# Mutating a minibinder against an inhibitor of growth protein domain

A phenylalanine near the target's C-terminus, its ring surrounded by side chains from two binder helices, was the landmark of this site. The target was an inhibitor of growth protein N-terminal histone-binding domain-containing protein from Lemuriformes, possibly a single domain of it. All structures were modeled, and all binding outcomes were predicted from them rather than measured.

Target sequence: MLYLEDYLEMIEQLPMDLRDRFTEMREMDLQVQNAMDQLEQRVSEFFMNAKKNKPEWREEQMASIKKDYYKALEDADEKVQLANQIYDLALYSRKHFVKDMA

Starting binder sequence: MSLEERVEKKLKKLLKKAKKSGSSKKAVRRLEAIINLQFKVIPKFLEKVPKYRDSGGSSKAFSEAEASFDEILEEKNKIIN

Folding the sequences together gives this model.
């Protein structure tokens, strides 16, 4: 940190970047929670209705449930990546400041 | 003593000197905010984000991380304004 102006620009920008990533991360959490709630209902309905329906229906429902499950996993993974990006941004900013002020 | 601890101690000495020498209120407030942001608020945020990440979406862990982010915003505003 040799220049106050450079520090001020970085500190001004940091909260804007973090806010956008926090908002996206919360949206991913809500999407995952909603998807898992829906999956629980779909799995329950599948077992309640499995004997009443044709084998084609059972295969189709299992494929659809599996697809929804992997989508929820993708969203959860994206949230983890966003959290790591937030962590790295804040960590880098602080380490840079400490090194410059030494 | 770590590099972080040495820098914190150095900056706190500068703050005491600025207060005793009658530096402007804005300069003193800005230095206080920088010290608080870098050595208290950001380290707290760095603890809260992994806890939320690992919680699987805990509302409590999210609220704690969000509160620590709001503290970053508060200190940034003191530094900028």
């Amino acid at each position: 940190m040799l220049y106050l102006e450079d520090y001020l620009e970085m500190i001004e920008q940091l909260p804007m970047d973090l806010r956008d990533r926090f908002t996206e991360m919360r949206e991913m959490d809500l999407q995952v929670q909603n998807a898992m709630d829906q999956l629980e209902q779909r799995v329950s309905e599948f077992f309640m209705n499995a004997k009443k329906n044709k084998p084609e229906w059972r295969e189709e429902q299992m494929a659809s449930i599996k697809k929804d499950y992997y989508k929820a996993l993708e969203d959860a993974d994206e949230k983890v990546q966003l959290a790591n990006q937030i962590y790295d941004l804040a960590l880098y900013s602080r380490k840079h400041f400490v090194k410059d002020m030494a | 003593m770590s590099l972080e601890e040495r820098v914190e101690k150095k900056l706190k000495k500068l703050l005491k000197k600025a207060k005793k020498s009658g530096s402007s209120k804005k300069a003193v407030r800005r230095l206080e905010a920088i010290i608080n942001l870098q050595f208290k608020v950001i380290p707290k945020f760095l603890e809260k984000v992994p806890k939320y990440r690992d919680s699987g979406g805990s509302s409590k862990a999210f609220s704690e991380a969000e509160a620590s982010f709001d503290e970053i915003l508060e200190e940034k505003n003191k530094i900028i304004n």

The 81-residue binder laid three helices against a largely helical surface, with Phe97 as the target's landmark ring. Each candidate carried mutations in the binder and was compared with the baseline, the best design up to that point.

## 1. Leu37Trp and Ile80Val

Leu37, in helix 2, grazed target Tyr7 and Ile11, while Ile80, in helix 3, rested on target Leu8. The predicted outcome was a large loss against the baseline. The candidate had no reliable bound arrangement. Tryptophan may have been too bulky, but the shortening at position 80 could also have contributed.

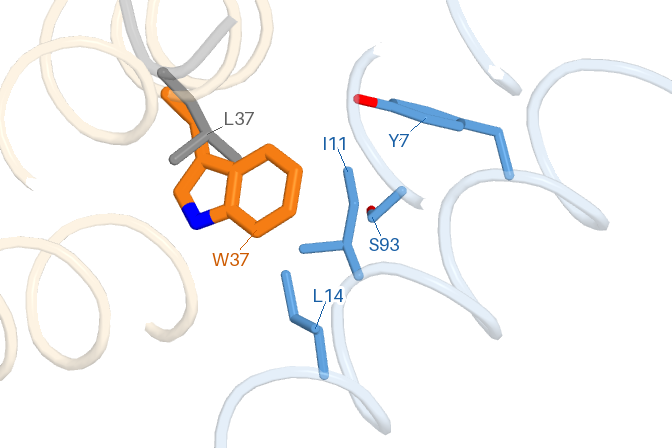
Leu37Trp near target Tyr7, Ile11, Leu14 and Ser93, with the old side chain gray, the new one orange and target residues blue. Each close-up shows one of several predicted models, with close polar atoms joined by dashes; the text counts only contacts that most of the models share.

## 2. Val49His

Val49, in helix 2, lay against target Ala83 and Ile86. Histidine was expected to weaken binding greatly. The complex could not be modeled with confidence, plausibly because a larger, polar ring fitted poorly on this hydrophobic patch.

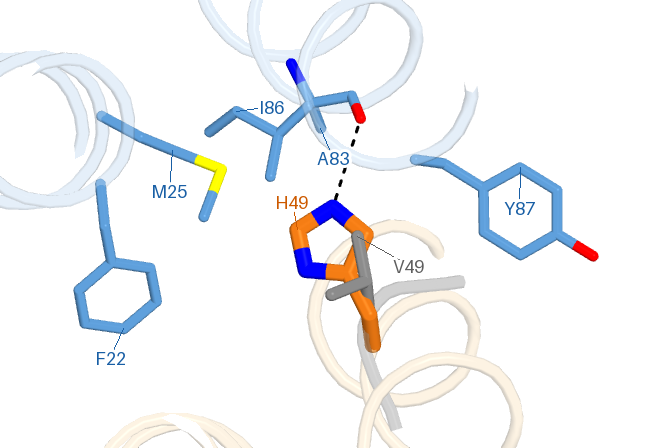
Val49His near target Phe22, Met25, Ala83, Ile86 and Tyr87.

## 3. Gln38Leu and Phe39Asn

Gln38 hydrogen-bonded to target Tyr7 and made a backbone hydrogen bond with target Arg94. Both it and its helix 2 neighbor Phe39 touched target Phe97. In the model, the pair seemed to hurt binding badly. No dependable placement emerged, and either the missing amide at 38 or the missing ring at 39 could have been responsible.

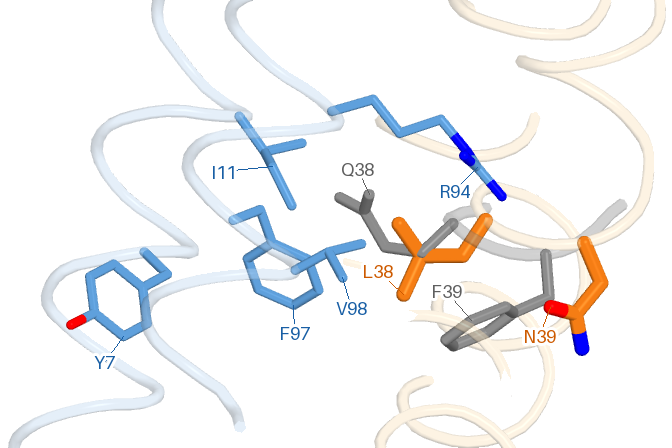
Gln38Leu and Phe39Asn near target Tyr7, Arg94 and Phe97.

## 4. Arg30Ile and Tyr52Phe

In helix 2, Arg30 brushed target Leu4, while Tyr52 contacted target Met25, Asp29 and Lys79 and hydrogen-bonded to Asp29. The computed result was a large loss. Ile30 made no lasting contact, and Phe52 traded Asp29 for target Ala83. Removing the hydroxyl was a likely cost, though it could not be separated from removing the arginine.

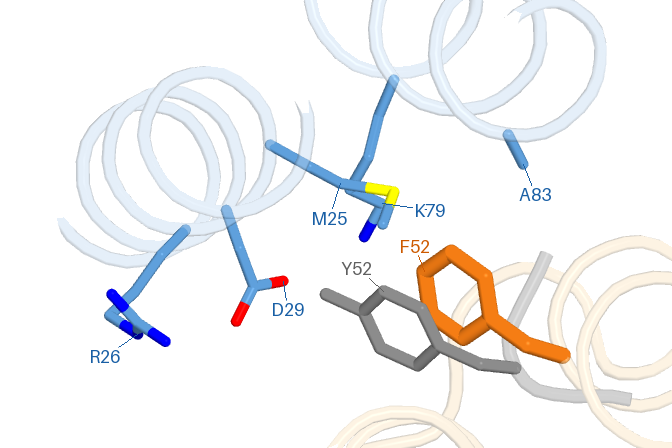
Tyr52Phe near target Met25, Asp29, Lys79 and Ala83.

## 5. Gln38Asn

This mutation shortened, by one carbon, the residue that bonded to target Tyr7 and Arg94 and touched Phe97. It was predicted to strengthen binding, and the candidate became the baseline. Asn38 kept all three interactions, and binder Leu37 now settled against target Ile11. The shorter amide may have allowed a closer fit while giving up less flexibility on binding.

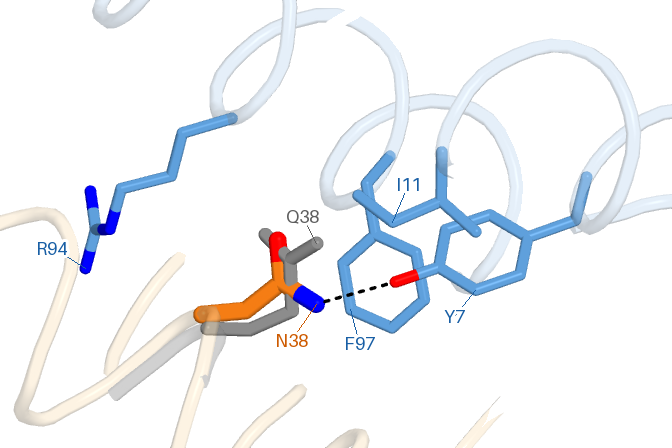
Gln38Asn near target Tyr7, Ile11, Arg94 and Phe97.

## 6. Phe39Tyr and Tyr52Phe

In the baseline, Phe39 covered target Phe97 and Val98, and Tyr52 hydrogen-bonded to target Asp29. Moving a hydroxyl between these positions appeared to hurt modeled binding. Tyr39 only skimmed its partners, and Phe52 stayed beside Asp29 without the bond. Either change may have outweighed gains elsewhere, including a salt bridge from binder Glu66 to target Arg26.

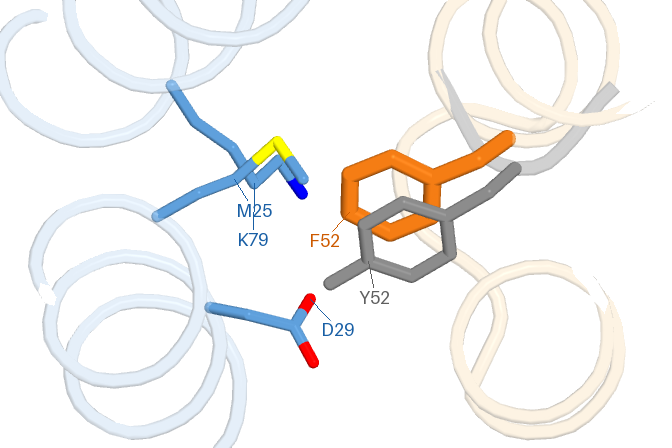
Tyr52Phe near target Met25, Asp29 and Lys79.

## 7. Ile42Asp

Ile42, in helix 2, sat against target Ala90 and Arg94. Relative to the baseline, aspartate gave a large predicted loss. No convincing complex formed. Although arginine can pair with an acid, this position probably needed nonpolar contact, and burying a carboxylate is costly.

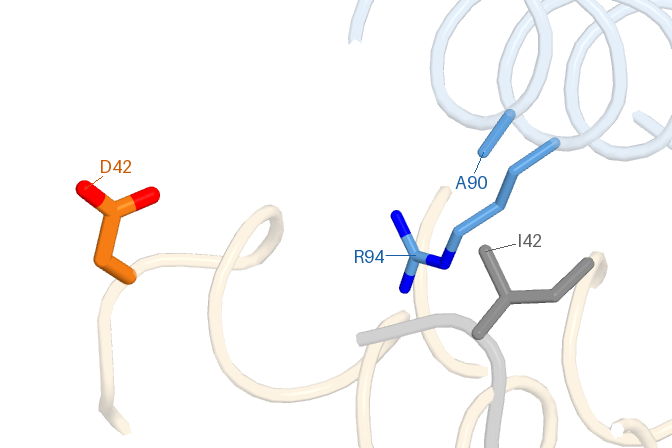
Ile42Asp, laid onto the earlier design's pose, near target Ala90 and Arg94.

## 8. Glu4Lys

Glu4, at the start of helix 1, touched target Val98. Reversing its charge was expected to weaken binding sharply. Lys4 kept that contact but brought its positive charge close to target Arg94, suggesting repulsion.

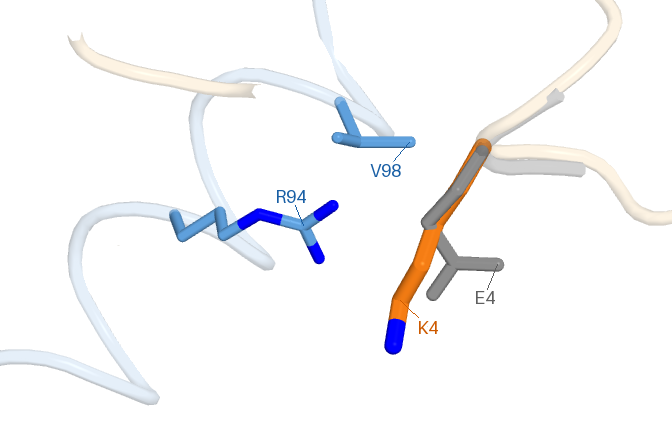
Glu4Lys near target Arg94 and Val98.

## 9. Leu3Met and Asn38Val

Leu3, in helix 1, contacted target Val98 and Ala102, and Asn38 supplied the hydrogen bond to target Tyr7. The computed comparison suggested that the pair hurt binding. Met3 kept its partners, whereas Val38 retained the Arg94 backbone bond and Phe97 contact but lost the Tyr7 bond. Binder Phe39 also slipped off Phe97, and Ile80 off target Leu8. Position 38 was the likelier cause, though it was not isolated.

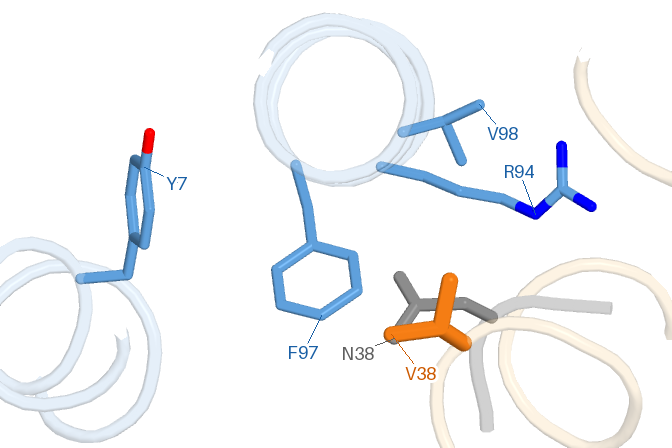
Asn38Val near target Tyr7, Arg94, Phe97 and Val98.

## 10. Val7Tyr and Leu11Tyr

In helix 1, Val7 met target Val98, Met101 and Ala102, while Leu11 met target Phe97 and Met101. The predicted outcome was a large loss. The binder could not be placed reliably, perhaps because one or both rings crowded a surface suited to smaller aliphatic groups.

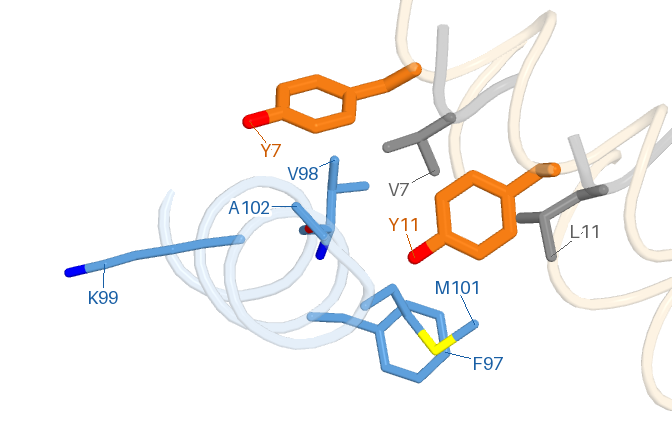
Val7Tyr and Leu11Tyr near target Phe97, Val98, Met101 and Ala102.

## 11. Glu4Pro and Phe62Tyr

Glu4 touched target Val98, and Phe62, in helix 3, lay against target Phe22 and Arg26. Together the mutations were expected to strengthen binding, and both entered the baseline. Each new residue kept its partners, and binder Tyr52 gained a backbone hydrogen bond with target Lys79. Proline is often tolerated in a helix's first turn, and tyrosine adds polarity near an arginine, but the contacts did not show which mattered.

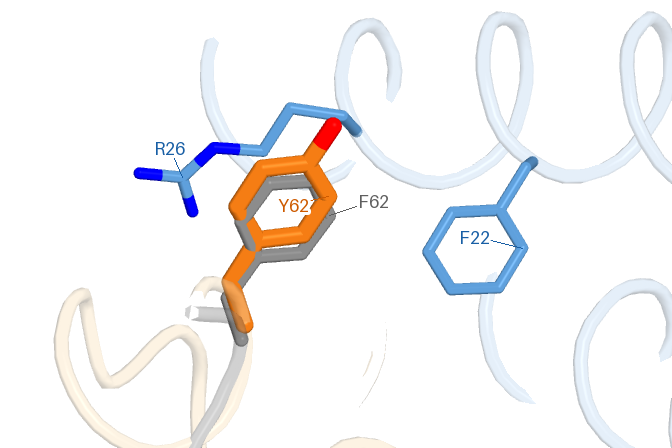
Phe62Tyr near target Phe22 and Arg26.

## 12. Leu73Val and Lys76His

In helix 3, Leu73 rested on target Pro15, and Lys76 spanned target Ile11, Glu12 and Pro15. The pair seemed binding-neutral in the model and was not retained. His76 left Glu12 but hydrogen-bonded to the Ile11 backbone, while Val73 barely reached the target. The new bond may have offset weaker packing, including contacts lost by binder Leu37 and Ile80.

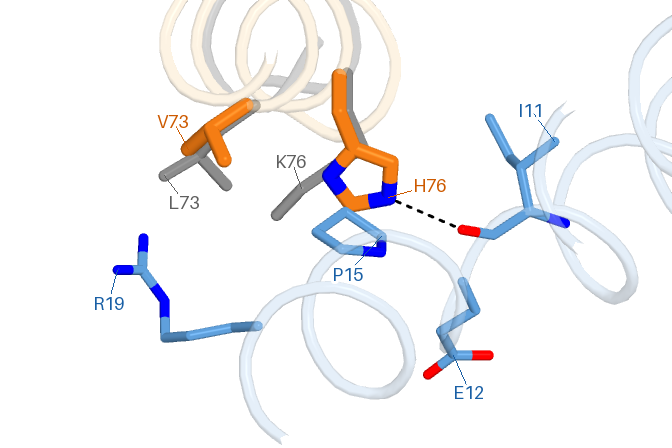
Lys76His and Leu73Val near target Ile11, Glu12, Pro15 and Arg19.

## 13. Ile72Val

Ile72, in helix 3, made only glancing contact with target Pro15 and Leu18. Removing one methyl group gave a predicted loss. Val72 had no persistent target contact, and binder Leu37, Ile42 and Phe45 each lost a partner, although Arg30 and Ile79 gained one. Ile72 may have supported the packing of surrounding residues.

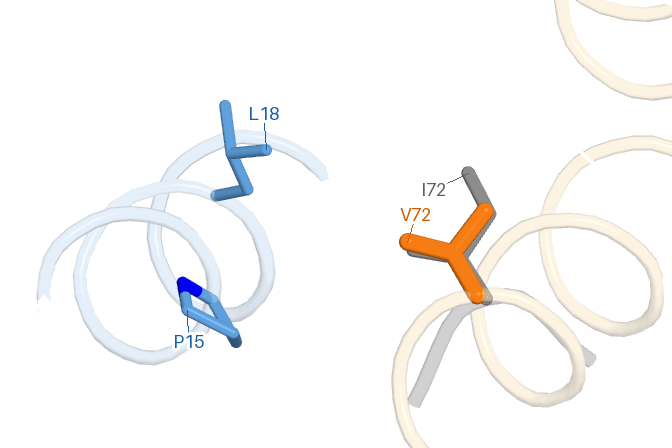
Ile72Val near target Pro15 and Leu18.

## 14. Arg53Lys

Arg53, in helix 2, lay on target Val80 and Ala83, hydrogen-bonded to Asn84 and made a backbone bond with Lys79. Lysine was expected to weaken binding. It preserved all these interactions, but binder Tyr52 lost its own backbone bond with Lys79. The contacts explained little else, though arginine's broader tip may have seated this region better.

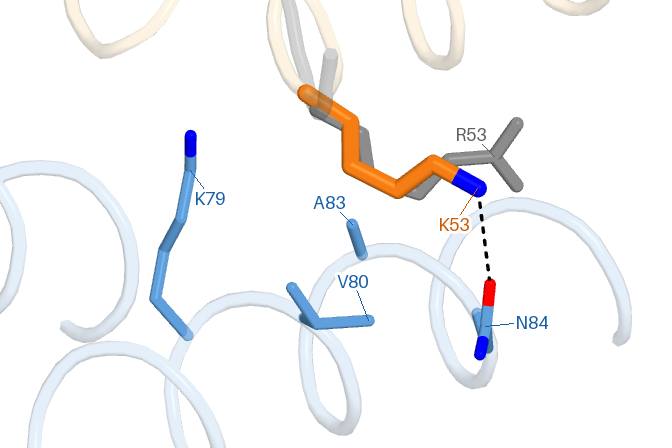
Arg53Lys near target Lys79, Val80, Ala83 and Asn84.

## 15. Phe39Arg

Phe39 covered target Phe97 and Val98. Arginine here seemed to hurt predicted binding severely. No trustworthy complex resulted, probably because a charged group replaced a hydrophobic ring close to the positive target Arg94.

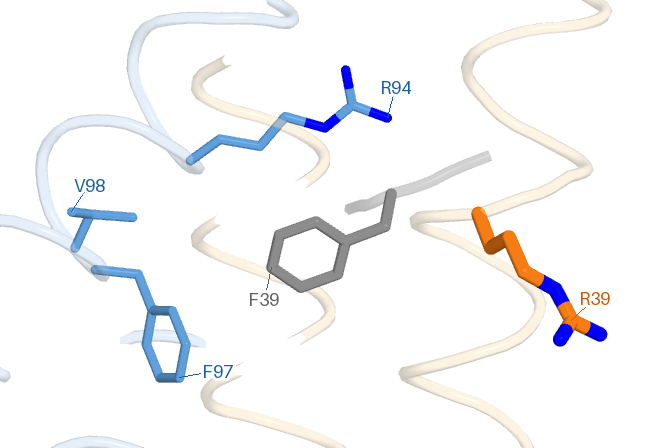
Phe39Arg near target Arg94, Phe97 and Val98.

## 16. Arg53Ile and Ile80Val

Arg53 bonded to target Lys79 and Asn84, while Ile80 now contacted target Leu8, Ile11 and Glu12. The computed outcome was a large loss against the baseline. Ile53 touched only target Ala83, Val80 of the binder touched only Glu12, and binder Tyr52 separated from Lys79. Losses in both regions probably contributed.

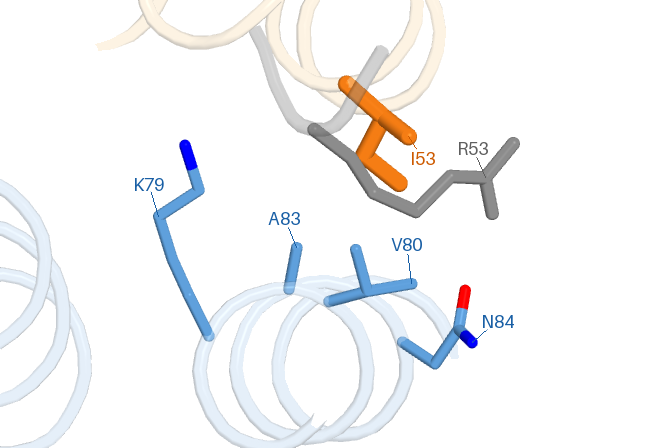
Arg53Ile near target Lys79, Val80, Ala83 and Asn84.

## The resulting design

Candidate 11, carrying Glu4Pro, Gln38Asn and Phe62Tyr, was the best overall. Its interface was modeled with confidence, and it was predicted to bind far better than the starting design.

Final binder sequence: MSLPERVEKKLKKLLKKAKKSGSSKKAVRRLEAIINLNFKVIPKFLEKVPKYRDSGGSSKAYSEAEASFDEILEEKNKIIN

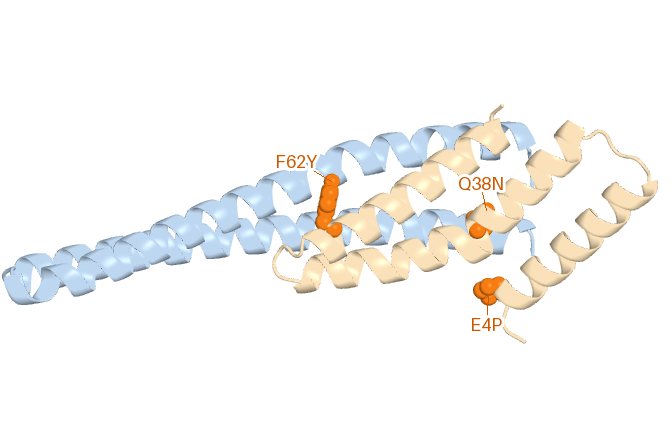
The final complex, with the target pale blue, the binder pale orange and side chains differing from the start as orange spheres.

## What the predictions favored

Binder helix 2 carried the center of the interface. The predictions favored a short amide at 38 for target Tyr7, phenylalanine at 39 for target Phe97 and Val98, and compact hydrophobic residues at 42 and 49 for target Ala90, Ala83 and Ile86. Arginine was preferred at 53, beside target Asn84. Tyrosine at 52, bonding to target Asp29, also appeared preferable, although it was only changed alongside other positions. Binder Phe45, Leu46 and Phe69 made broad hydrophobic contacts but were never varied.

On the flanks, the better designs kept aliphatic residues at 7 and 11 and isoleucine at 72 and 80. Pro4 and Tyr62 were favored as a pair. The predictions argued against positive charge near target Arg94 and against polar or charged residues at 39, 42 and 49. Less certainly, they also disfavored large rings at 7, 11 and 37.